Engineer: This site mixes exposed hydrophobic side chains with charged groups and loop backbone. How does a binder cover the greasy parts while satisfying their polar neighbours? The target is a Ycf48/Hcf136-like domain-containing protein from Chloroflexota, and the binder is a helical miniprotein.

Target sequence: MQPGAGEDVNTLPFSGQKSGITFLDSQHGWVGGNIPMDGYVYLYASSDGGHVWNKQDVSLPADYESAMTEVRSAQFFNGMDGILPVRLLAGNSAVDFYVTHDGGVTWTSTTPLISNGQYSIPSFMDVFVWDGGPSLQVSHDGGLTWNPVATNVDVTDILMKMEFVDAQTGWMLTGDSANHHSLYKTVDGGATWSVLIP

Starting binder: DEEVEEILERLARKFLKKFKTIEAVEDFLELSVKYVASNFSIRELRKLEKLFEPELYRYKKKNGVSEKSFRKIMRKVRRLFRKYLR

Here is the predicted structure of the unmutated complex.
């Protein structure tokens, strides 16, 4: 269900699934989410601290114009530069890390990556995507180009969370079906992972 | 009501034909469950579960999904529904 023309068009539609919220400052914020409609991008922006929300239109990349989408939480690295992760479901599952250089006034698609892995974005240029398999996908140019990084582990199905703090250093938490949790660390950009807490 | 029924039917049937990879099917199922769980009642979520199950079996047969891969998908789907039905 969507708001009609005579309804509260400047508020968030109640029927959308909300997936993320980000405020750049006390006035400017974004809510991302999902509605199960092909080609619909659930992105709403506020410039008054969240009192009024307006739909923000962004273009879908080639080959994904009819995708079902999920807009996640934006992440800003200064007052102007940010990344907005968008899941794109077409014939495959991809993620596109949209970028802004104008404080979120506009968002531009980068390169869709076919992966349904988790991501971590330690900087405006460094993006890590990993499904727990024997390689990660890494970008050092803000999502424009992607390179595989072979790992010394395969944690498919048990990877719970990963987080990088820069292009070299990160951690991952694993959890198996017996609720056994382990913590690993990398200092070489995900190529090797060492157990910290078995 | 009838609009909710149409949404549930569309989620269960139309979108499974769209996806060419298991990963896309899994992600679609997750988004569909999250959406229904966020916007409708437990009754509708149970109805979605009942609608998805035969479509997943149909997908398995038509696409030659191995028994091992299918069991893995079904475990994920059941876990997903249990998460939101509790």
């Amino acid at each position: 269900m969507q708001p009609g023309a005579g309804e509260d068009v400047n508020t968030l539609p109640f029927s959308g699934q909300k997936s993320g919220i980000t405020f750049l400052d006390s006035q400017h914020g974004w809510v991302g989410g999902n509605i199960p409609m092909d080609g619909y991008v659930y992105l709403y922006a506020s410039s008054d601290g969240g009192h009024v929300w307006n739909k923000q239109d962004v273009s879908l990349p080639a080959d994904y114009e009819s995708a079902m989408t999920e807009v996640r939480s934006a992440q800003f690295f200064n007052g102007m530069d940010g990344i907005l992760p968008v899941r794109l479901l077409a014939g495959n599952s991809a993620v596109d890390f949209y970028v802004t250089h104008d404080g979120g006034v506009t968002w531009t698609s980068t390169t869709p990556l076919i992966s349904n892995g988790q991501y971590s974005i330690p900087s405006f240029m460094d993006v890590f995507v990993w499904d727990g398999g024997p390689s990660l996908q890494v970008s050092h140019d803000g999502g424009l180009t992607w390179n595989p990084v072979a790992t010394n582990v395969d944690v498919t199905d048990i990877l719970m969370k990963m987080e990088f703090v820069d292009a070299q250093t990160g951690w991952m938490l694993t959890g198996d079906s017996a609720n056994h949790h382990s913590l690993y660390k990398t200092v070489d950009g995900g190529a090797t992972w060492s157990v910290l807490i078995p | 009501d009838e609009e909710v029924e149409e949404i549930l039917e569309r989620l269960a049937r139309k979108f499974l034909k769209k996806f060419k990879t298991i990963e896309a099917v899994e992600d679609f199922l997750e988004l569909s469950v999250k959406y229904v769980a966020s916007n409708f009642s437990i009754r509708e979520l149970r109805k979605l579960e009942k609608l998805f199950e035969p479509e997943l079996y149909r997908y398995k047969k038509k696409n030659g999904v191995s028994e091992k891969s299918f069991r893995k998908i079904m475990r994920k789907v059941r876990r997903l529904f249990r998460k939101y039905l509790r």

Analyst: All structures and binding effects here are computed, not measured. The binder's helix 2 lies across target M68, E70 and L89, while helix 1 meets target P36 and D38.

Engineer: What do F15Y, A24S and L31M do to the binder?

Analyst: Computed binding goes down sharply. In helix 1, Y15 reaches target M68. In helix 2, S24 adds a hydrogen bond to target G91, while M31 leaves target M68 for N34 and T69. Binder D27 also loses its hydrogen bond to target N116. The new contacts apparently don't compensate, though no single edit can be blamed.

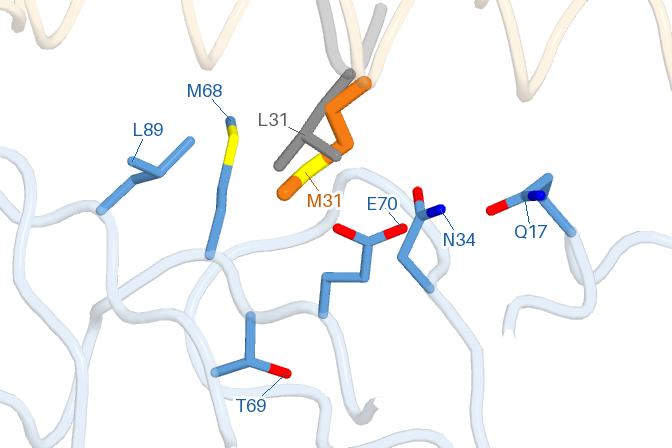
L31M near target N34, M68 and E70, with the old side chain gray, the new one orange and target residues blue. Each close-up shows one of several predicted models, with close polar atoms joined by dashes; the text follows the consensus of the predictions, so the two can differ.

Engineer: What about E23N, D27T and N39Q, all in helix 2?

Analyst: Computed binding goes up, making this mutant the current lead. N23 adds a hydrogen bond from its backbone to target N116, T27 keeps the one to target S93, and Q39 shifts its bond from the backbone of target S15 to G16. Binder E30 gains a salt bridge with target R87. Neutral, methyl-bearing threonine may suit target L89 better than a carboxylate does.

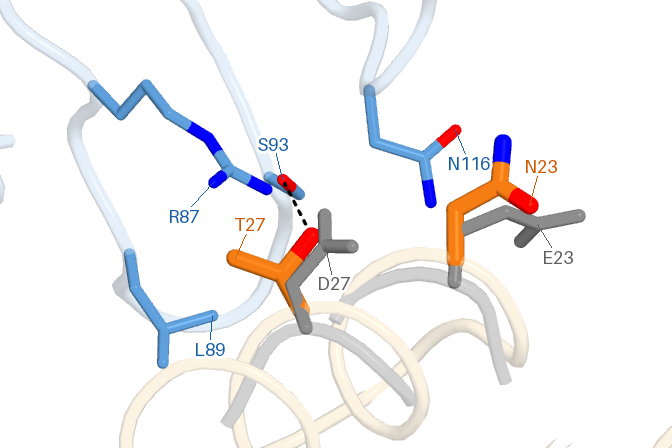
D27T and E23N near target L89, S93 and N116.

Engineer: Building on that, R10H, F19E and K20T?

Analyst: Computed binding drops steeply, with no reliable placement of the binder. In the current lead, R10 only grazes target P36, but loop residues F19 and K20 rest on target L89 and G91 respectively. Burying glutamate against leucine is plausibly costly.

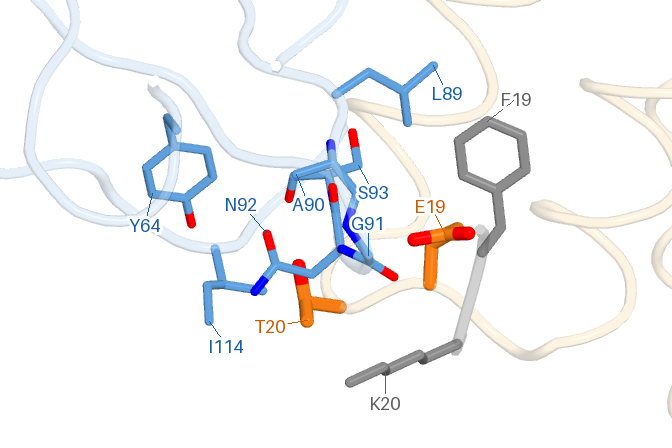
F19E and K20T overlaid on the current lead's pose, near target L89, A90 and G91.

Engineer: And T27M, Y35L and K72R?

Analyst: Computed binding goes far down, and the pose is uncertain. Methionine lacks the hydroxyl that T27 offers target S93, and leucine lacks the ring Y35 lays on target I35 and P36. Arginine could in principle keep K72's salt bridge from helix 4 to target D157.

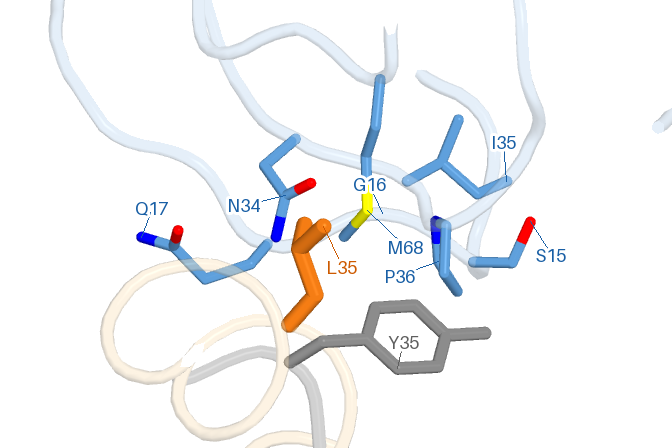
Y35L overlaid on the current lead's pose, near target I35 and P36.

Engineer: How do N23K, L31A and Q39E fare?

Analyst: They send computed binding down heavily, leaving no dependable pose. Alanine probably cannot fill L31's space against target N34, M68 and E70. The other edits put charges where neutral residues meet target N116 and G16.

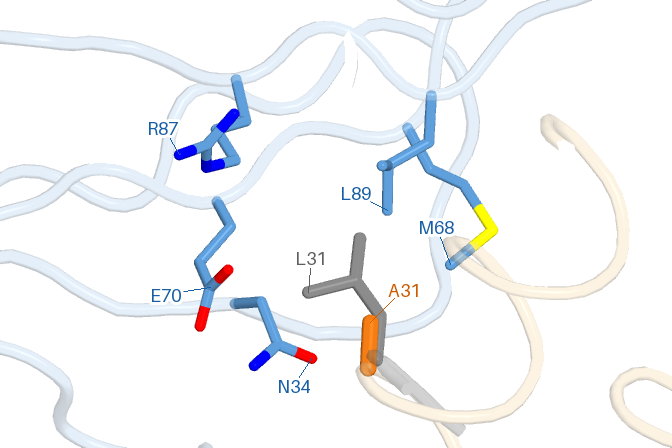
L31A near target N34, M68 and E70.

Engineer: Suppose we take A24I, L31F and Q39F.

Analyst: Computed binding falls a long way, and placement is unresolved. Each edit adds bulk, so crowding is possible where A24 meets target N92 or L31 meets target M68. Phenylalanine also lacks Q39's hydrogen-bonding amide.

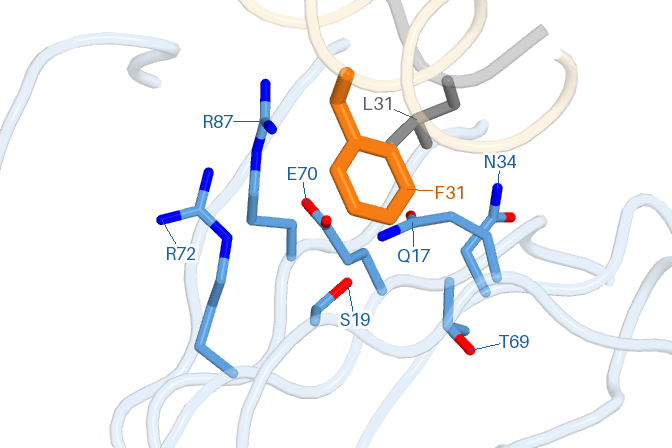
L31F overlaid on the current lead's pose, near target N34, E70 and R87.

Engineer: What happens with E26D, F28Y and K34W?

Analyst: Computed binding goes down sharply, without a trustworthy pose. E26 is peripheral, but tryptophan cannot replace K34's salt bridge to target E70. Tyrosine adds a hydroxyl where F28 touches target M68 and L89, perhaps leaving it without a partner.

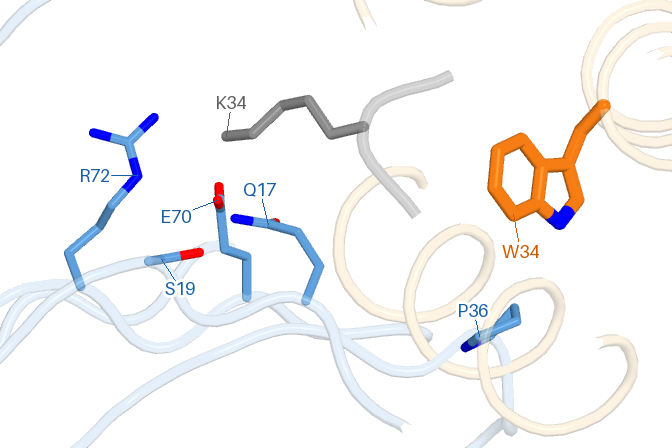
K34W overlaid on the current lead's pose, near target Q17, E70 and R72.

Engineer: And L11Q, T21S and S38H?

Analyst: There is a large fall in computed binding. Q11 loses leucine's contact with target P36, and H38 loses serine's with target Q17. Loop position 21 only skims the target either way, so the lost packing seems the likelier cause.

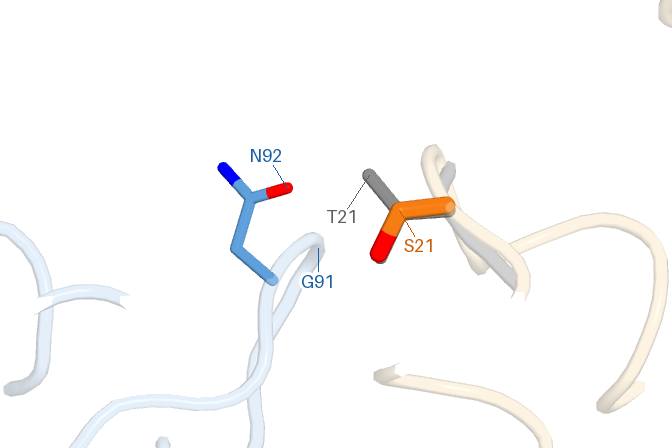
T21S near target G91 and N92.

Engineer: How about L11F, K14A and Q39R?

Analyst: Computed binding goes far down. F11 still covers target P36, but A14 gives up a salt bridge from helix 1 to target D38. R39 lies against target F14 and S15 without glutamine's hydrogen bond to target G16. Those polar losses may outweigh the packing.

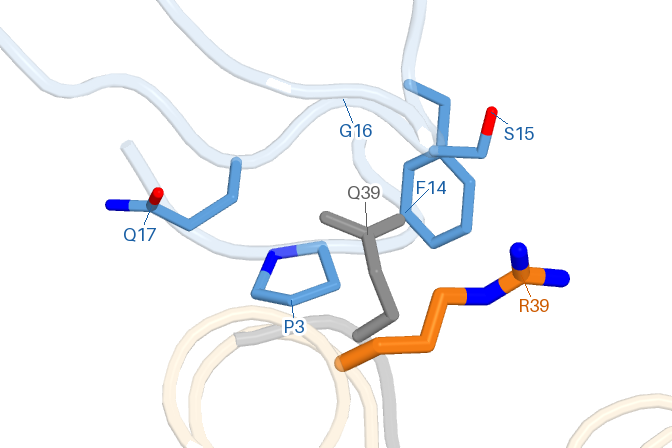
Q39R near target F14, S15 and G16.

Engineer: What do L11F, K18Q and L31N give?

Analyst: A steep drop in computed binding, with no settled pose. Glutamine lacks the charge K18 pairs with target D38, and asparagine is presumably a poorer neighbour than leucine for target M68.

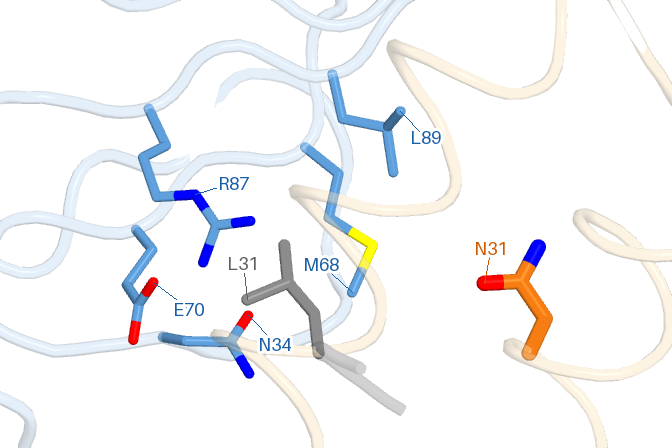
L31N overlaid on the current lead's pose, near target N34, M68 and E70.

Engineer: Consider E26Q, E30D, Y35W and K72L.

Analyst: Computed binding goes down heavily. Q26 stays marginal, and W35 gains a hydrogen bond to the backbone of target S15. However, the shorter D30 loses the salt bridge to target R87, and L72 loses the one to target D157. Binder R75 picks up that aspartate, apparently without making good the losses.

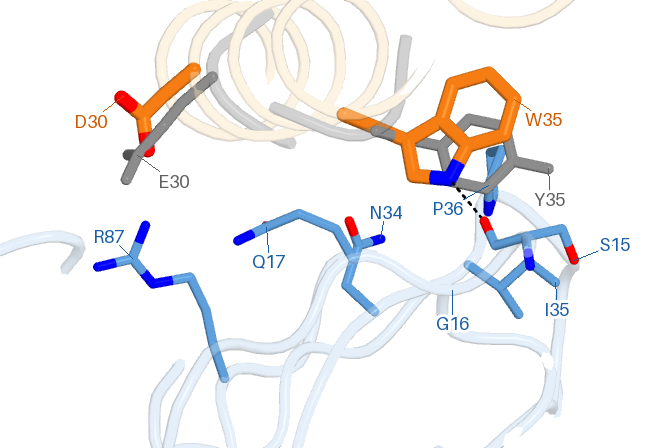
Y35W and E30D near target S15, P36 and R87.

Engineer: And K14N, F19Y, F28L and E30Y?

Analyst: Computed binding plunges, and the binder's position is unclear. This mutant removes charges that pair with target D38 and R87 while altering both phenylalanines on target L89. Either kind of change could be responsible.

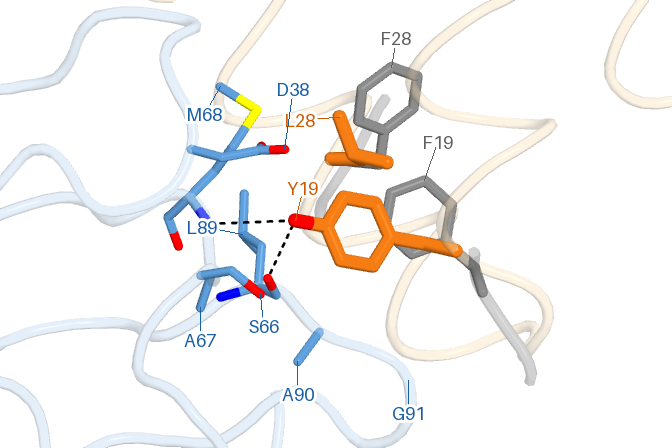
F19Y and F28L near target M68, L89 and A90.

Engineer: What comes of L31Q, K34L and S38R?

Analyst: Computed binding goes down a long way, with no reliable pose. The chemistry looks mismatched: an amide beside target M68, a hydrocarbon facing target E70, and a long cation replacing the small serine at target Q17.

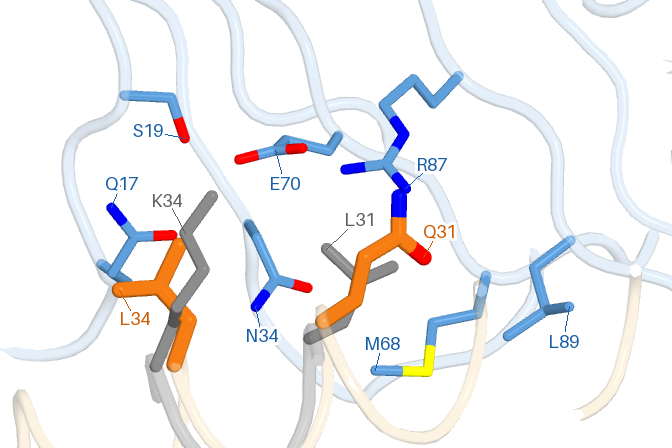
L31Q and K34L overlaid on the current lead's pose, near target Q17, M68 and E70.

Engineer: How about F19Q, Y35I and K72I?

Analyst: They take computed binding down sharply and leave placement uncertain. The rings covering target L89 and P36 are gone, as is the lysine paired with target D157, so several anchors probably weaken together.

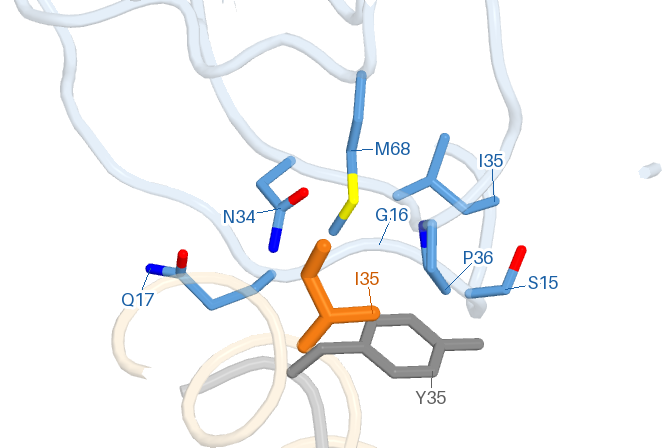
Y35I overlaid on the current lead's pose, near target I35 and P36.

Engineer: And F15Y, F19L, Y35W and I42K?

Analyst: Computed binding goes up, and this mutant becomes the current lead. Where F15 has no stable contact, Y15 touches target M68 and hydrogen bonds to target D38 and the backbone of P36. W35 keeps tyrosine's packing on target P36, reaches target Q17 and bonds to the backbone of target S15. Both rings thus combine a nonpolar face with a hydrogen-bonding group. L19 still covers target L89, while position 42 in helix 3 remains off the interface. F15Y and Y35W each also appear in a losing mutant, so neither guarantees a gain.

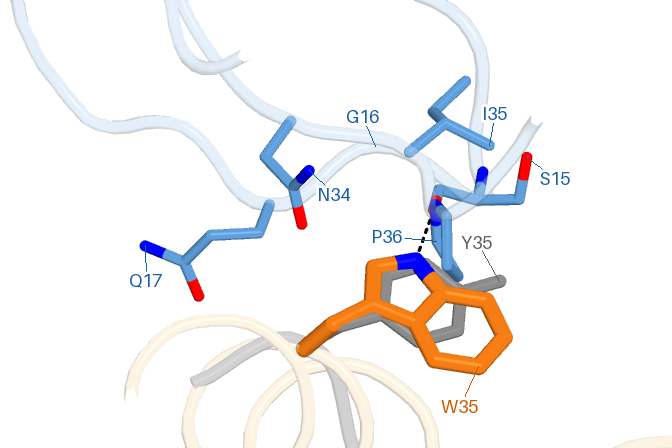
Y35W near target S15, Q17 and P36.

Engineer: From there, E26A, F28W, L31A and S38N?

Analyst: Computed binding drops steeply, without a dependable pose. F28 and L31 share target M68, and enlarging one while shrinking the other may spoil that fit. The edits near target N116 and Q17 could also contribute.

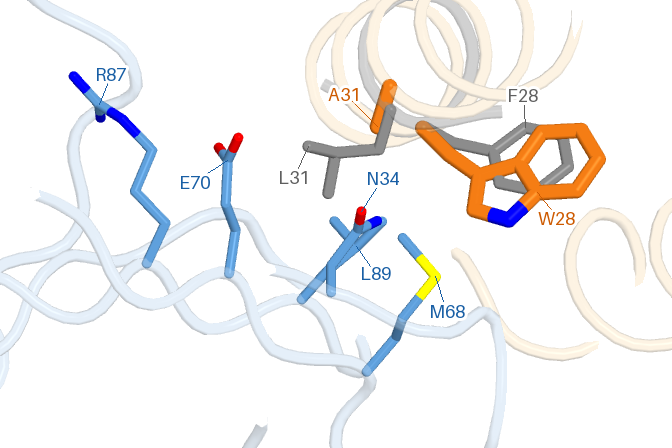
F28W and L31A near target M68, E70 and L89.

Engineer: What about L11H, N23D, F28L and E30K?

Analyst: Computed binding goes far down, and no clear pose emerges. E30K puts a positive charge where glutamate pairs with target R87, suggesting repulsion. The other edits alter residues resting on target P36, N116 and M68.

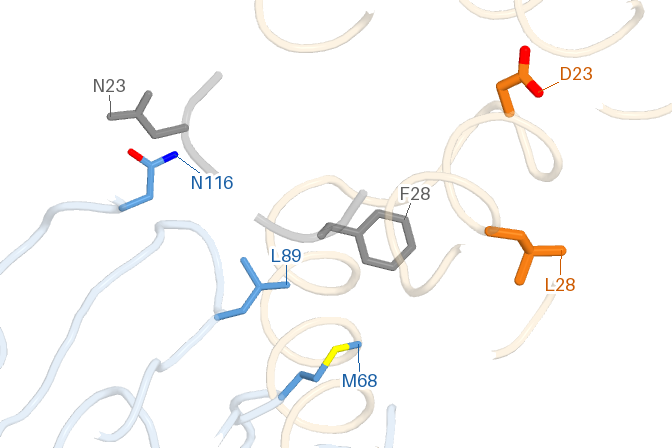
F28L and N23D overlaid on the current lead's pose, near target M68, L89 and N116.

Engineer: And I7R, K18R and L29I?

Analyst: Computed binding is essentially unchanged, so the current lead stays. R18 preserves lysine's salt bridge to target D38, suggesting either cation serves. Positions 7 and 29 make no lasting target contact before or after.

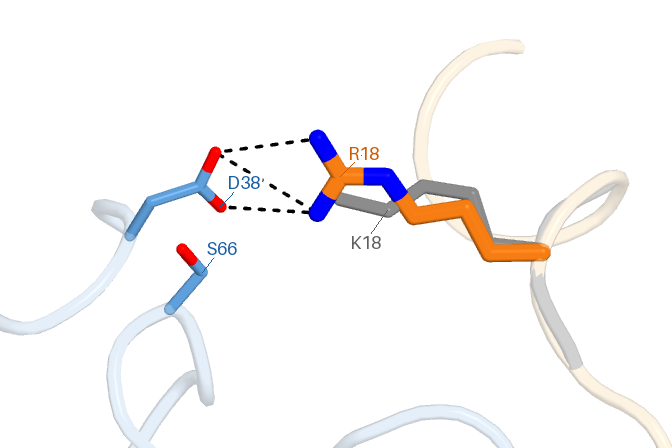
K18R near target D38 and S66.

Engineer: Which design is best overall?

Analyst: The predictions favor the one carrying E23N, D27T and N39Q together with F15Y, F19L, Y35W and I42K, and its interface is modelled with confidence.

Final binder: DEEVEEILERLARKYLKKLKTINAVETFLELSVKWVASQFSKRELRKLEKLFEPELYRYKKKNGVSEKSFRKIMRKVRRLFRKYLR

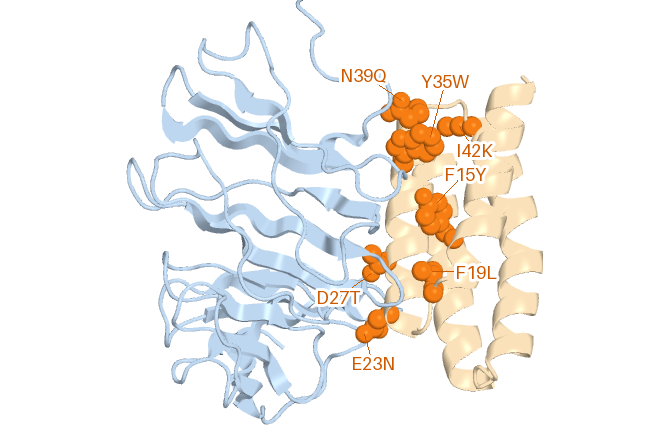
The final complex, with the target pale blue, the binder pale orange and side chains that differ from the start as orange spheres.

Engineer: So what does this target want from a binder?

Analyst: The predictions favor a fitted hydrophobic centre: binder L19, F28 and L31 over target M68 and L89, with L11 on target P36. Beside it they favor hydrogen-bonding aromatics, Y15 and W35, neutral polar residues at binder positions 23, 27 and 39, and small ones at 24 and 38. Complementary charges complete the interface, with binder K14 and K18 facing target D38, E30 facing target R87, K34 facing target E70, and K72 facing target D157.

Because the edits come in groups, each preference is an inference. Still, the predictions argue against resizing binder residues 28 and 31, putting polar groups at 11, 19 or 31, replacing the ring at 35 with an aliphatic chain, and removing or reversing the paired charges.